Client: The target is an anti-sigma factor antagonist from Desulfovibrionaceae: MQAGLELVTEKRGQAIVLHPMGRLDNATATAFQQGVERVLAMGETRIVVDLAGLEYISSAGMRALLALAMQLRSRPQGAVAFARPAGMVQDVLKLAGFHQMFTIHATLEDALQG

The starting design is an antibody Fv: VH: EVQLVQSGAEVKKPGASVKVSCKASGYTFTNSWLYWVRQAPGQGLEWIGEIDPPYGDKNFNEKFKSRATLTVDTSTSTAYLELSSLRSEDTAVYYCARGYEYDYWGQGTLVTVSS VL: DIQMTQSPSSLSASVGDRVTITCKASQNVLIVLAWFQQKPGKAPKGLIRSASTLLSGVPSRFSGSGSGTDFTLTISSLQPEDFATYYCQQLLYVPGTFGQGTKVEIK

Backbone model:
């Protein structure tokens, strides 16, 4: 809990849900990216990022989320969706144009449909 | 009214250091990152580095990484660029700019390096 | 480093003309692209963020479009105050590189 970021993963149907918790910044972005790489190495192509537990995101953290999206675009069937941003994270995602690039869902259930 | 107000012009000799300040007002300082850009006379814009104020998270252009230091003081909403081992090609106007919104730039600080 | 290439390097146009400036990234930058205007002796001023989002206080004659590698800034009806140099910038990758600039001169 003192490490800055905890990343929980779970499989839900055809998707892997990522639950980053805490801070996504330069100190934690590598761990996040490594977690993503492990999921992609298992052959999974549909990722939902649940942002409900993310309290802070820096410019490095933002680039880490965009890197995930780019990795999935390079795969046939690759898909990413985001769910439940709150507070400053919601504001920063909007300013960075995430709503123009990705679907951002109010609930995890909506993000999992399709 | 968002404002980024920079410190005044500097004249330095080669080998010296310069520290430019950028005081922000009119927005929540910790909600945006700041980046630094320079423009040599008659030239285009060159990105130096960036800093995220809450925790001091930083990234640099590799060209400047060994000589540039970025800091913030959140109590005064002020960011700082320090550039060491100055050379004549470091003569430029140095700007701070606000990230995410990209809408506000400081007025610029002319740094002249001459022997 | 990502190369940002603007076209043209300079142009001359009349008041009322439609002006189009392009910016090409050497790699996919999604929509993480901004446009700036700079007048001589002044700091740059933001026009567009996220490829197409007009910044507050920017006249509606300015618009941006594109995604990935190809981006366009359009001035629908050039005004005398639009004489300036225009830059694109990507901020997806470090360093956040600028295009070389496009100087717009009014005939």
């Amino acid at each position: 809990m003192q490490a800055g970021l905890e990343l929980v993963t779970e499989k839900r149907g055809q998707a892997i849900v990522l639950h980053p918790m805490g801070r996504l910044d330069n100190a934690t972005a590598t761990a996040f990216q490594q977690g993503v790489e492990r999921v992609l190495a298992m052959g999974e192509t549909r990722i939902v990022v649940d942002l409900a537990g993310l309290e802070y995101i820096s410019s490095a953290g933002m680039r880490a989320l965009l890197a995930l999206a780019m990795q999935l675009r390079s795969r046939p069937q690759g898909a990413v969706a985001f769910a439940r941003p709150a507070g400053m994270v919601q504001d920063v995602l909007k300013l960075a144009g995430f709503h123009q690039m990705f679907t951002i869902h109010a609930t995890l259930e909506d993000a999992l449909q399709g | 009214e968002v404002q980024l107000v920079q410190s005044g012009a500097e004249v330095k000799k080669p080998g010296a250091s310069v520290k430019v300040s950028c005081k922000a007002s009119g927005y929540t300082f910790t909600n945006s990152w700041l980046y630094w850009v320079r423009q040599a006379p008659g030239q285009g814009l060159e990105w130096i580095g960036e800093i995220d104020p809450p925790y001091g998270d930083k990234n640099f252009n590799e060209k400047f990484k060994s000589r540039a230091t970025l800091t913030v003081d959140t109590s005064t909403s002020t960011a700082y660029l320090e550039l060491s081992s100055l050379r004549s090609e470091d003569t430029a106007v140095y700007y701070c700019a606000r990230g995410y919104e990209y809408d506000y730039w400081g007025q610029g600080t002319l740094v002249t390096v001459s022997s | 480093d990502i190369q940002m290439t603007q076209s043209p390097s300079s142009l001359s146009a009349s008041v009322g003309d439609r002006v189009t400036i392009t910016c090409k990234a050497s790699q996919n930058v999604l929509i993480v692209l901004a446009w700036f205007q700079q007048k001589p002796g002044k700091a740059p001023k933001g026009l567009i963020r996220s490829a197409s989002t007009l910044l507050s206080g920017v006249p509606s004659r300015f618009s941006g479009s594109g995604s990935g590698t190809d981006f366009t800034l359009t001035i629908s009806s050039l005004q005398p105050e639009d004489f300036a140099t225009y830059y694109c910038q990507q901020l997806l990758y470090v360093p956040g590189t600028f295009g070389q600039g496009t100087k717009v001169e009014i005939k």

How does it sit?

Consultant: Numbering each chain sequentially, heavy-chain CDR2 meets the target's loops around Asn26 and Tyr56, and heavy-chain Glu50 forms a salt bridge with target Arg63. Heavy-chain CDR3 and the light chain cover largely hydrophobic helices. All structures and outcomes here are computed, not measured.

Client: Round one is heavy-chain Y100H with light-chain L91I+V94I. The tyrosine touches target Val92 and Leu95, the others Arg63. Is binding preserved?

Consultant: No, predicted binding falls sharply, and no reliable pose emerges. Histidine may be too polar for that hydrophobic patch, but any of the swaps could be responsible.

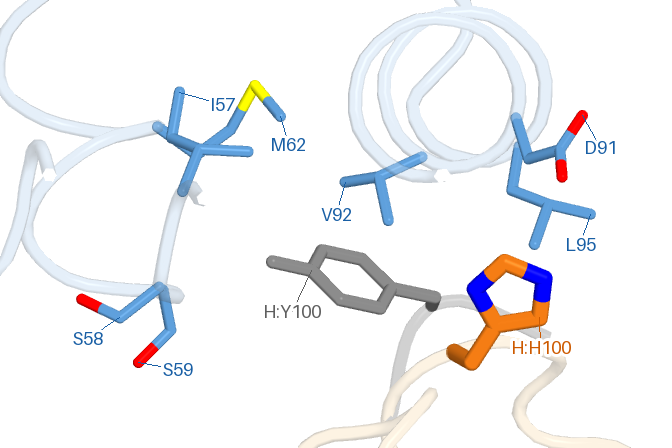
Heavy-chain Y100H near target Val92 and Leu95, with the old side chain gray, the new orange and target residues blue. The close-ups each come from a single predicted structure, whose polar contacts are dashed; only those that persist from model to model count as bonds in the text.

Client: Heavy-chain Tyr55 lies against target Arg23 and Tyr56; light-chain Leu30 and Ile31 share target Met101. Is heavy-chain Y55R with light-chain L30I+I31K a gain in affinity?

Consultant: No, modelled affinity drops steeply. The pose is uncertain, but positive charges may suit neither patch.

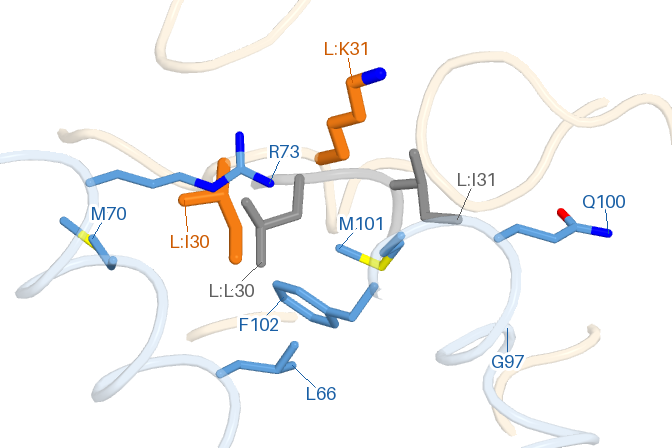
Light-chain L30I+I31K near target Leu66, Met70 and Met101.

Client: Heavy-chain Asn31 grazes target Val92, and light-chain Thr53 grazes target Gln100. Should heavy-chain N31A+Y55R with light-chain T53S go into affinity maturation?

Consultant: No; it seems to undermine predicted binding badly, leaving no dependable pose. Losing the ring against target Arg23 and Tyr56 is one possible cause.

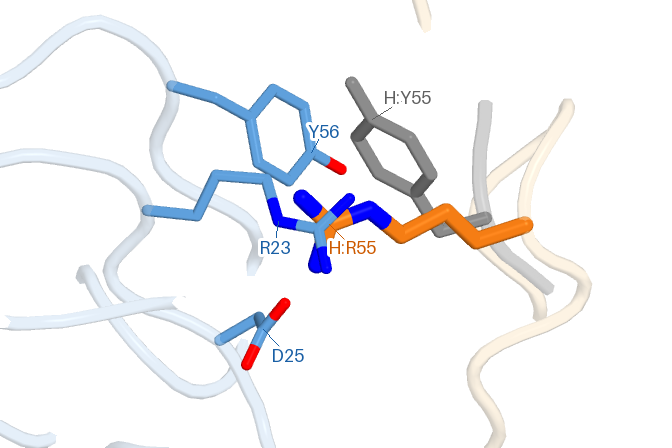
Heavy-chain Y55R near target Arg23, Asp25 and Tyr56.

Client: Heavy-chain Y100K with light-chain L91G revisits the contacts with target Val92, Leu95 and Arg63. Does it weaken or strengthen association?

Consultant: It weakens predicted association greatly, with no clear placement. Burying lysine would plausibly be costly, and glycine may loosen its loop.

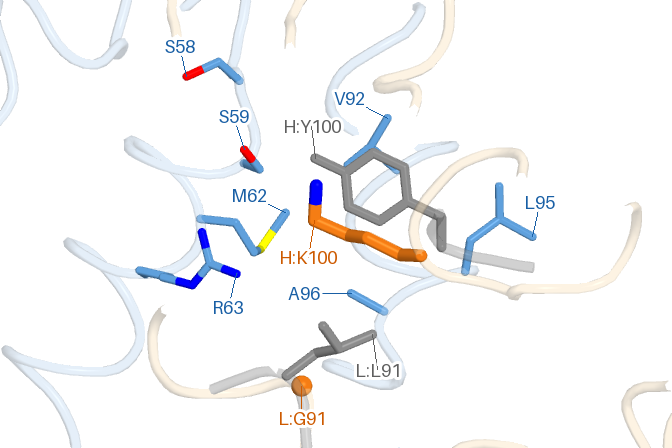
Heavy-chain Y100K and light-chain L91G near target Met62, Arg63 and Leu95.

Client: Heavy-chain Trp33 rests on target Ser59. Is binding preserved in heavy-chain N31A+W33F with light-chain T53S?

Consultant: Preserved and improved, by prediction, so this becomes the parent for further swaps. Phenylalanine keeps the Ser59 contact, alanine brushes target Val92 and Leu95, and the new serine hydrogen-bonds to target Gln100. The smaller ring may fit better, though no swap is isolated.

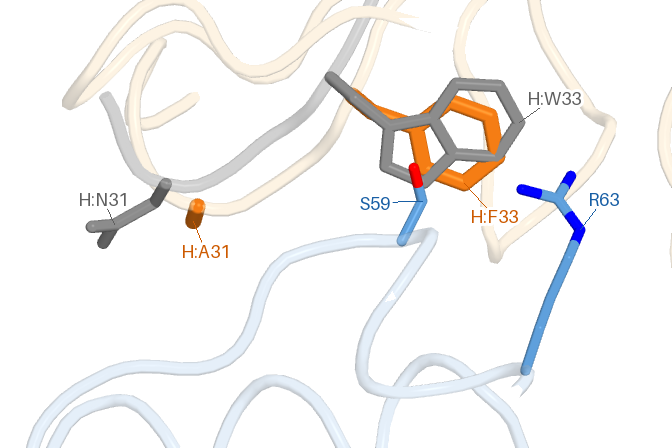
Heavy-chain N31A+W33F with target Ser59 and Arg63.

Client: Next comes heavy-chain S32A+Y55R with light-chain L92M. The serine has no steady contact, the tyrosine still meets target Arg23 and Tyr56, and the leucine engages Arg63, Leu66 and Met70. Is this an affinity gain?

Consultant: No, computed affinity is much lower. The new arginine sits beside target Arg23, probably repelling it, while methionine only skims the target. The pose shifts, and heavy-chain Asp57 loses its hydrogen bonds to target Asn26 and Ser58.

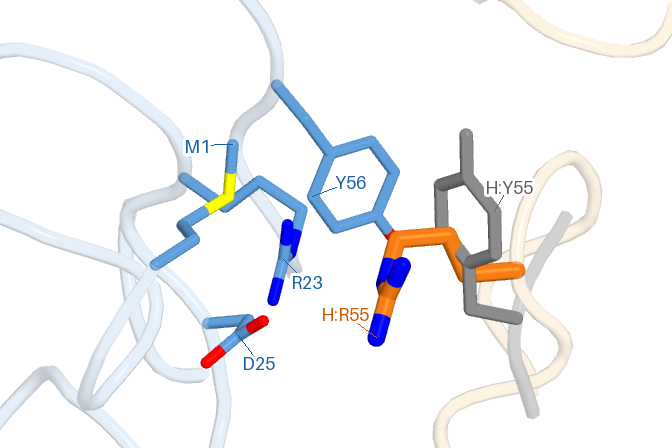
Heavy-chain Y55R beside target Arg23, Asp25 and Tyr56.

Client: Should heavy-chain A31G+D57Q+Y100F go into maturation? In the parent, the alanine brushes target Val92, the aspartate bonds to Asn26 and Ser58, and the tyrosine bonds to Ser59's backbone amid hydrophobic contacts.

Consultant: No; it seems to undermine modelled binding. Glutamine bonds to target Asp25 but loses Ser58, phenylalanine reaches Leu66, and glycine makes little contact. The pose shifts and heavy-chain Glu50 loses its bond to target Ser59, so disrupted polar contacts may be the cost.

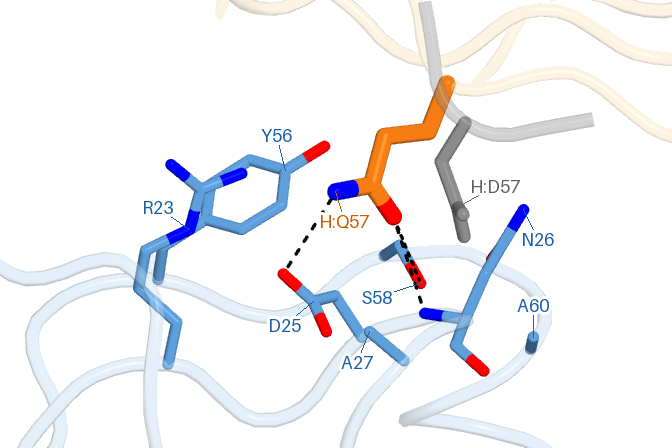
Heavy-chain D57Q near target Asp25, Asn26 and Ser58.

Client: Take heavy-chain D52Q with light-chain R49L+L92D. The old aspartate hydrogen-bonds to target Ser59, the arginine grazes Leu95, and the leucine touches Leu66 and Met70. Weaker or stronger association?

Consultant: Far weaker in the prediction, without a trustworthy pose. Glutamine may be too long beside Ser59, and the new aspartate ill suited to hydrophobic neighbours.

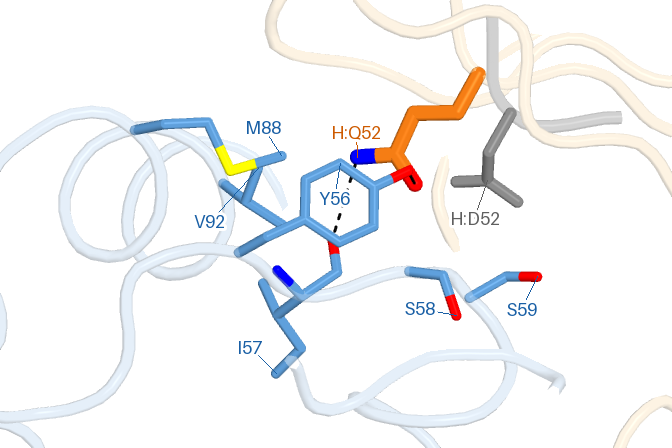
Heavy-chain D52Q near target Tyr56, Ser58 and Ser59.

Client: Is binding preserved in heavy-chain P54A+D57A+Y100S? The parent's residues contact target Tyr56, Asn26 and Met62 respectively, among others.

Consultant: No, expected binding is greatly reduced, and the placement is unresolved. Trimming all three probably removes too much packing and hydrogen bonding.

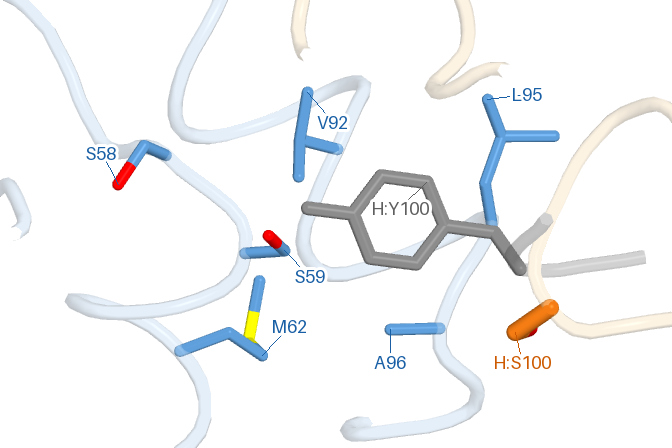
Heavy-chain Y100S near target Met62, Val92 and Leu95.

Client: Is heavy-chain D52T+Y100F with light-chain L30I a gain in affinity? The aspartate and tyrosine both bond to target Ser59; the leucine touches Leu66, Met70 and Met101.

Consultant: Yes, predicted affinity improves, making this the parent. Threonine keeps the bond to Ser59's backbone and adds packing and a backbone bond to target Tyr56. Phenylalanine lies against target Met62, Arg63 and Leu66, while isoleucine retains only Met70. Heavy-chain Phe33 gains target Ser58, Met62 and Val92. Together, this packing may outweigh the loss of light-chain backbone bonds to Arg63.

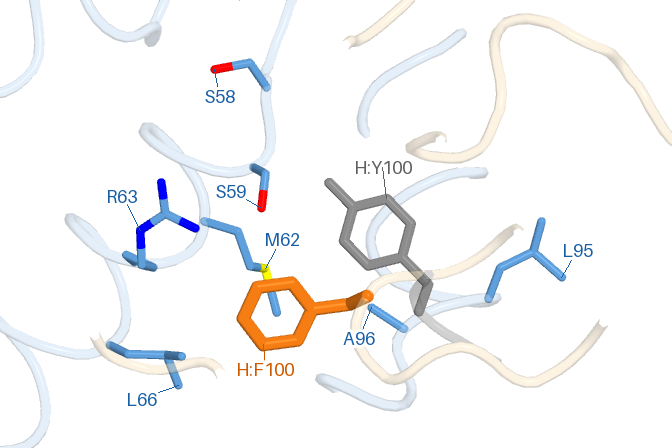
Heavy-chain Y100F near target Met62, Arg63 and Leu66.

Client: Should heavy-chain A31Y+T52D+Y55R go into maturation? The alanine now touches target Asp91, while the threonine and tyrosine share Tyr56.

Consultant: No; computed binding seems to suffer. The new tyrosine reaches target Met88 and the arginine forms a salt bridge with Asp25, but it also sits near Arg23, and the aspartate gives up Tyr56. Those costs may exceed the gains.

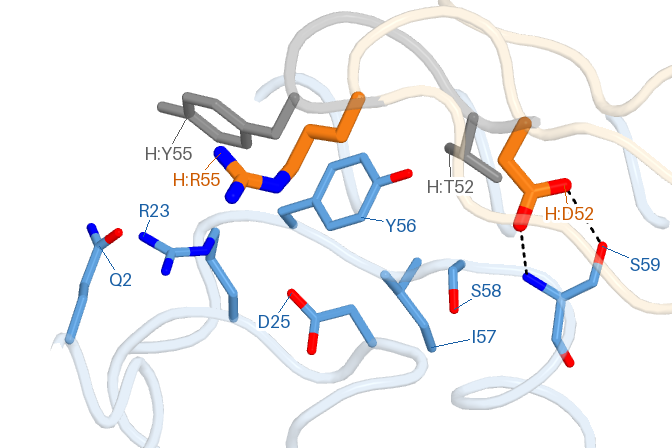
Heavy-chain T52D+Y55R near target Arg23, Asp25 and Ser59.

Client: Does heavy-chain Y35G+D57T with light-chain I30L weaken or strengthen association? The tyrosine bonds to target Ser59, the aspartate to Asn26 and Ser58, and the isoleucine touches Met70.

Consultant: It weakens the modelled association. Leucine keeps Met70, but glycine loses contact, and threonine bonds only to target Tyr56. The missing hydrogen bonds are a likely reason, despite new ones elsewhere.

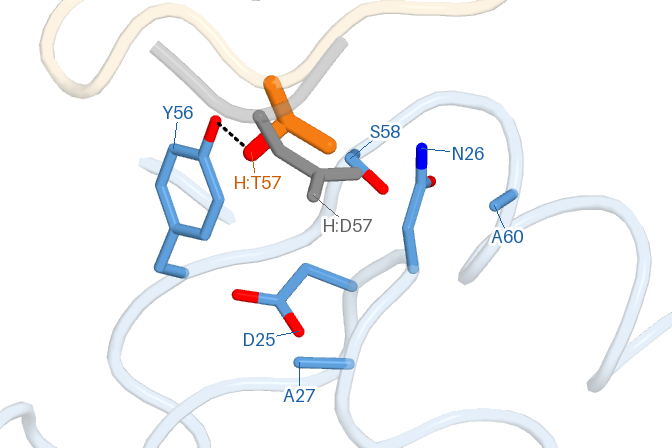
Heavy-chain D57T near target Asn26, Tyr56 and Ser58.

Client: Is binding preserved in heavy-chain K58Y with light-chain L91A+Y93D? The lysine just brushes target Asn26, the other two Arg63.

Consultant: Yes, predicted binding is essentially preserved, and the parent stays. The replacements make equally glancing contacts, which may explain the tolerance.

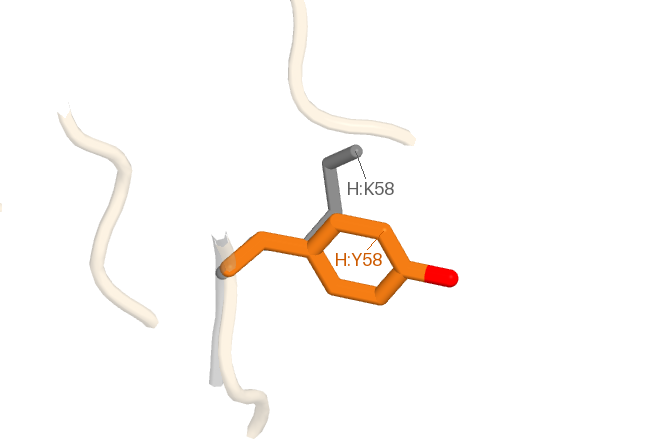
Heavy-chain K58Y, with no target residue close enough to draw.

Client: Is heavy-chain Y55E+F100Y with light-chain L91F an affinity gain? The old tyrosine rests on target Arg23 and Tyr56, the phenylalanine on Met62, Arg63 and Leu66, and the leucine grazes Arg63.

Consultant: No, expected affinity falls, although glutamate forms a salt bridge with Arg23. The new tyrosine trades Arg63 for Ala96, and heavy-chain Pro54 loses target Tyr56. Heavy-chain position 55 may prefer a neutral ring to either charge, though it never changes alone.

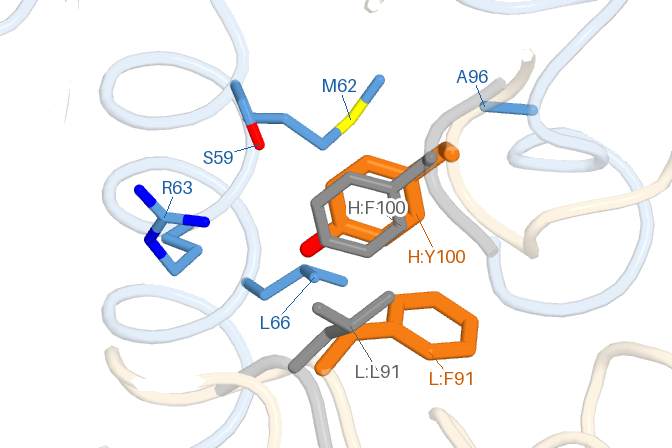
Heavy-chain F100Y and light-chain L91F near target Met62, Arg63 and Leu66.

Client: Should heavy-chain F33W+T52D+F100Y go into maturation? It restores starting residues where the parent contacts target Tyr56, Ser59, Met62 and Leu66.

Consultant: No; it seems to undermine predicted binding severely. Without a credible pose, contacts cannot explain this, but the parent's three residues may work as a set.

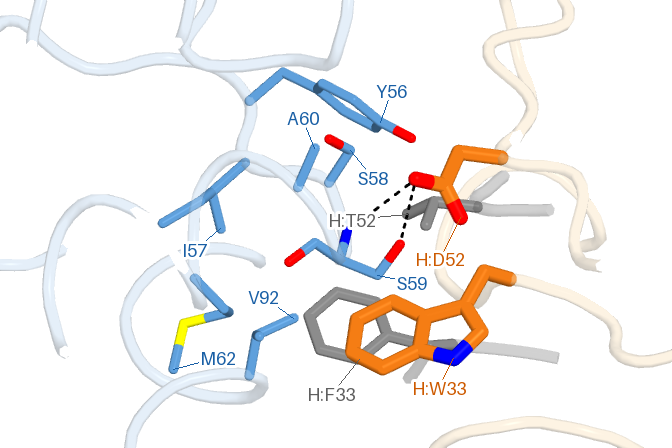
Heavy-chain F33W+T52D near target Tyr56, Ser59 and Met62.

Client: Heavy-chain Glu101 has no steady contact, and light-chain Leu92 now only skims target Arg63. Does heavy-chain E101G with light-chain L92M weaken or strengthen association?

Consultant: It strengthens the computed association and becomes the parent. Glycine has no steady contact either, and methionine brushes target Arg63 and Ala67, which explains little. The effect may be indirect: light-chain Ile30 gains Ala67, and light-chain Leu91 regains its backbone bond to Arg63.

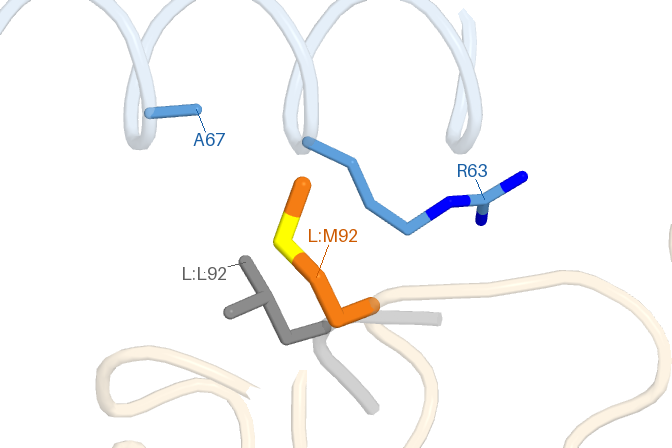
Light-chain L92M near target Arg63 and Ala67.

Client: Which design is best overall?

Consultant: This latest parent, carrying heavy-chain N31A+W33F+D52T+Y100F+E101G and light-chain L30I+T53S+L92M. It is predicted to bind far better than the start, with a confidently modelled interface: VH: EVQLVQSGAEVKKPGASVKVSCKASGYTFTASFLYWVRQAPGQGLEWIGEITPPYGDKNFNEKFKSRATLTVDTSTSTAYLELSSLRSEDTAVYYCARGFGYDYWGQGTLVTVSS VL: DIQMTQSPSSLSASVGDRVTITCKASQNVIIVLAWFQQKPGKAPKGLIRSASSLLSGVPSRFSGSGSGTDFTLTISSLQPEDFATYYCQQLMYVPGTFGQGTKVEIK

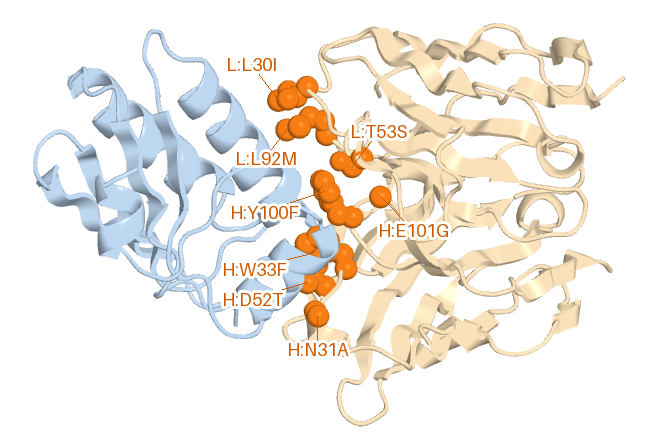
The final complex, with the target pale blue, the binder pale orange and side chains differing from the start as orange spheres.

Client: What does this target want from a binder?

Consultant: The predictions favor phenylalanines at heavy-chain 33 and 100 against the hydrophobic surface around target Met62, with aliphatic light-chain residues 30 and 31 covering target Met70. Heavy-chain Glu50 and the backbone of light-chain Leu91 hold target Arg63.

Around target Asn26, Tyr56, Ser58 and Ser59, they favor short hydrogen-bonding residues, heavy-chain Thr52 and Asp57, supported by the rings of heavy-chain Tyr35, Pro54 and Tyr55. Heavy-chain 58 and light-chain 93 look tolerant.

Because the swaps come in groups, individual preferences remain inferences. On the heavy chain, the predictions argue against charge at 55, glutamine at 52 or 57, stripping the side chain from 35, and small or charged residues at 100.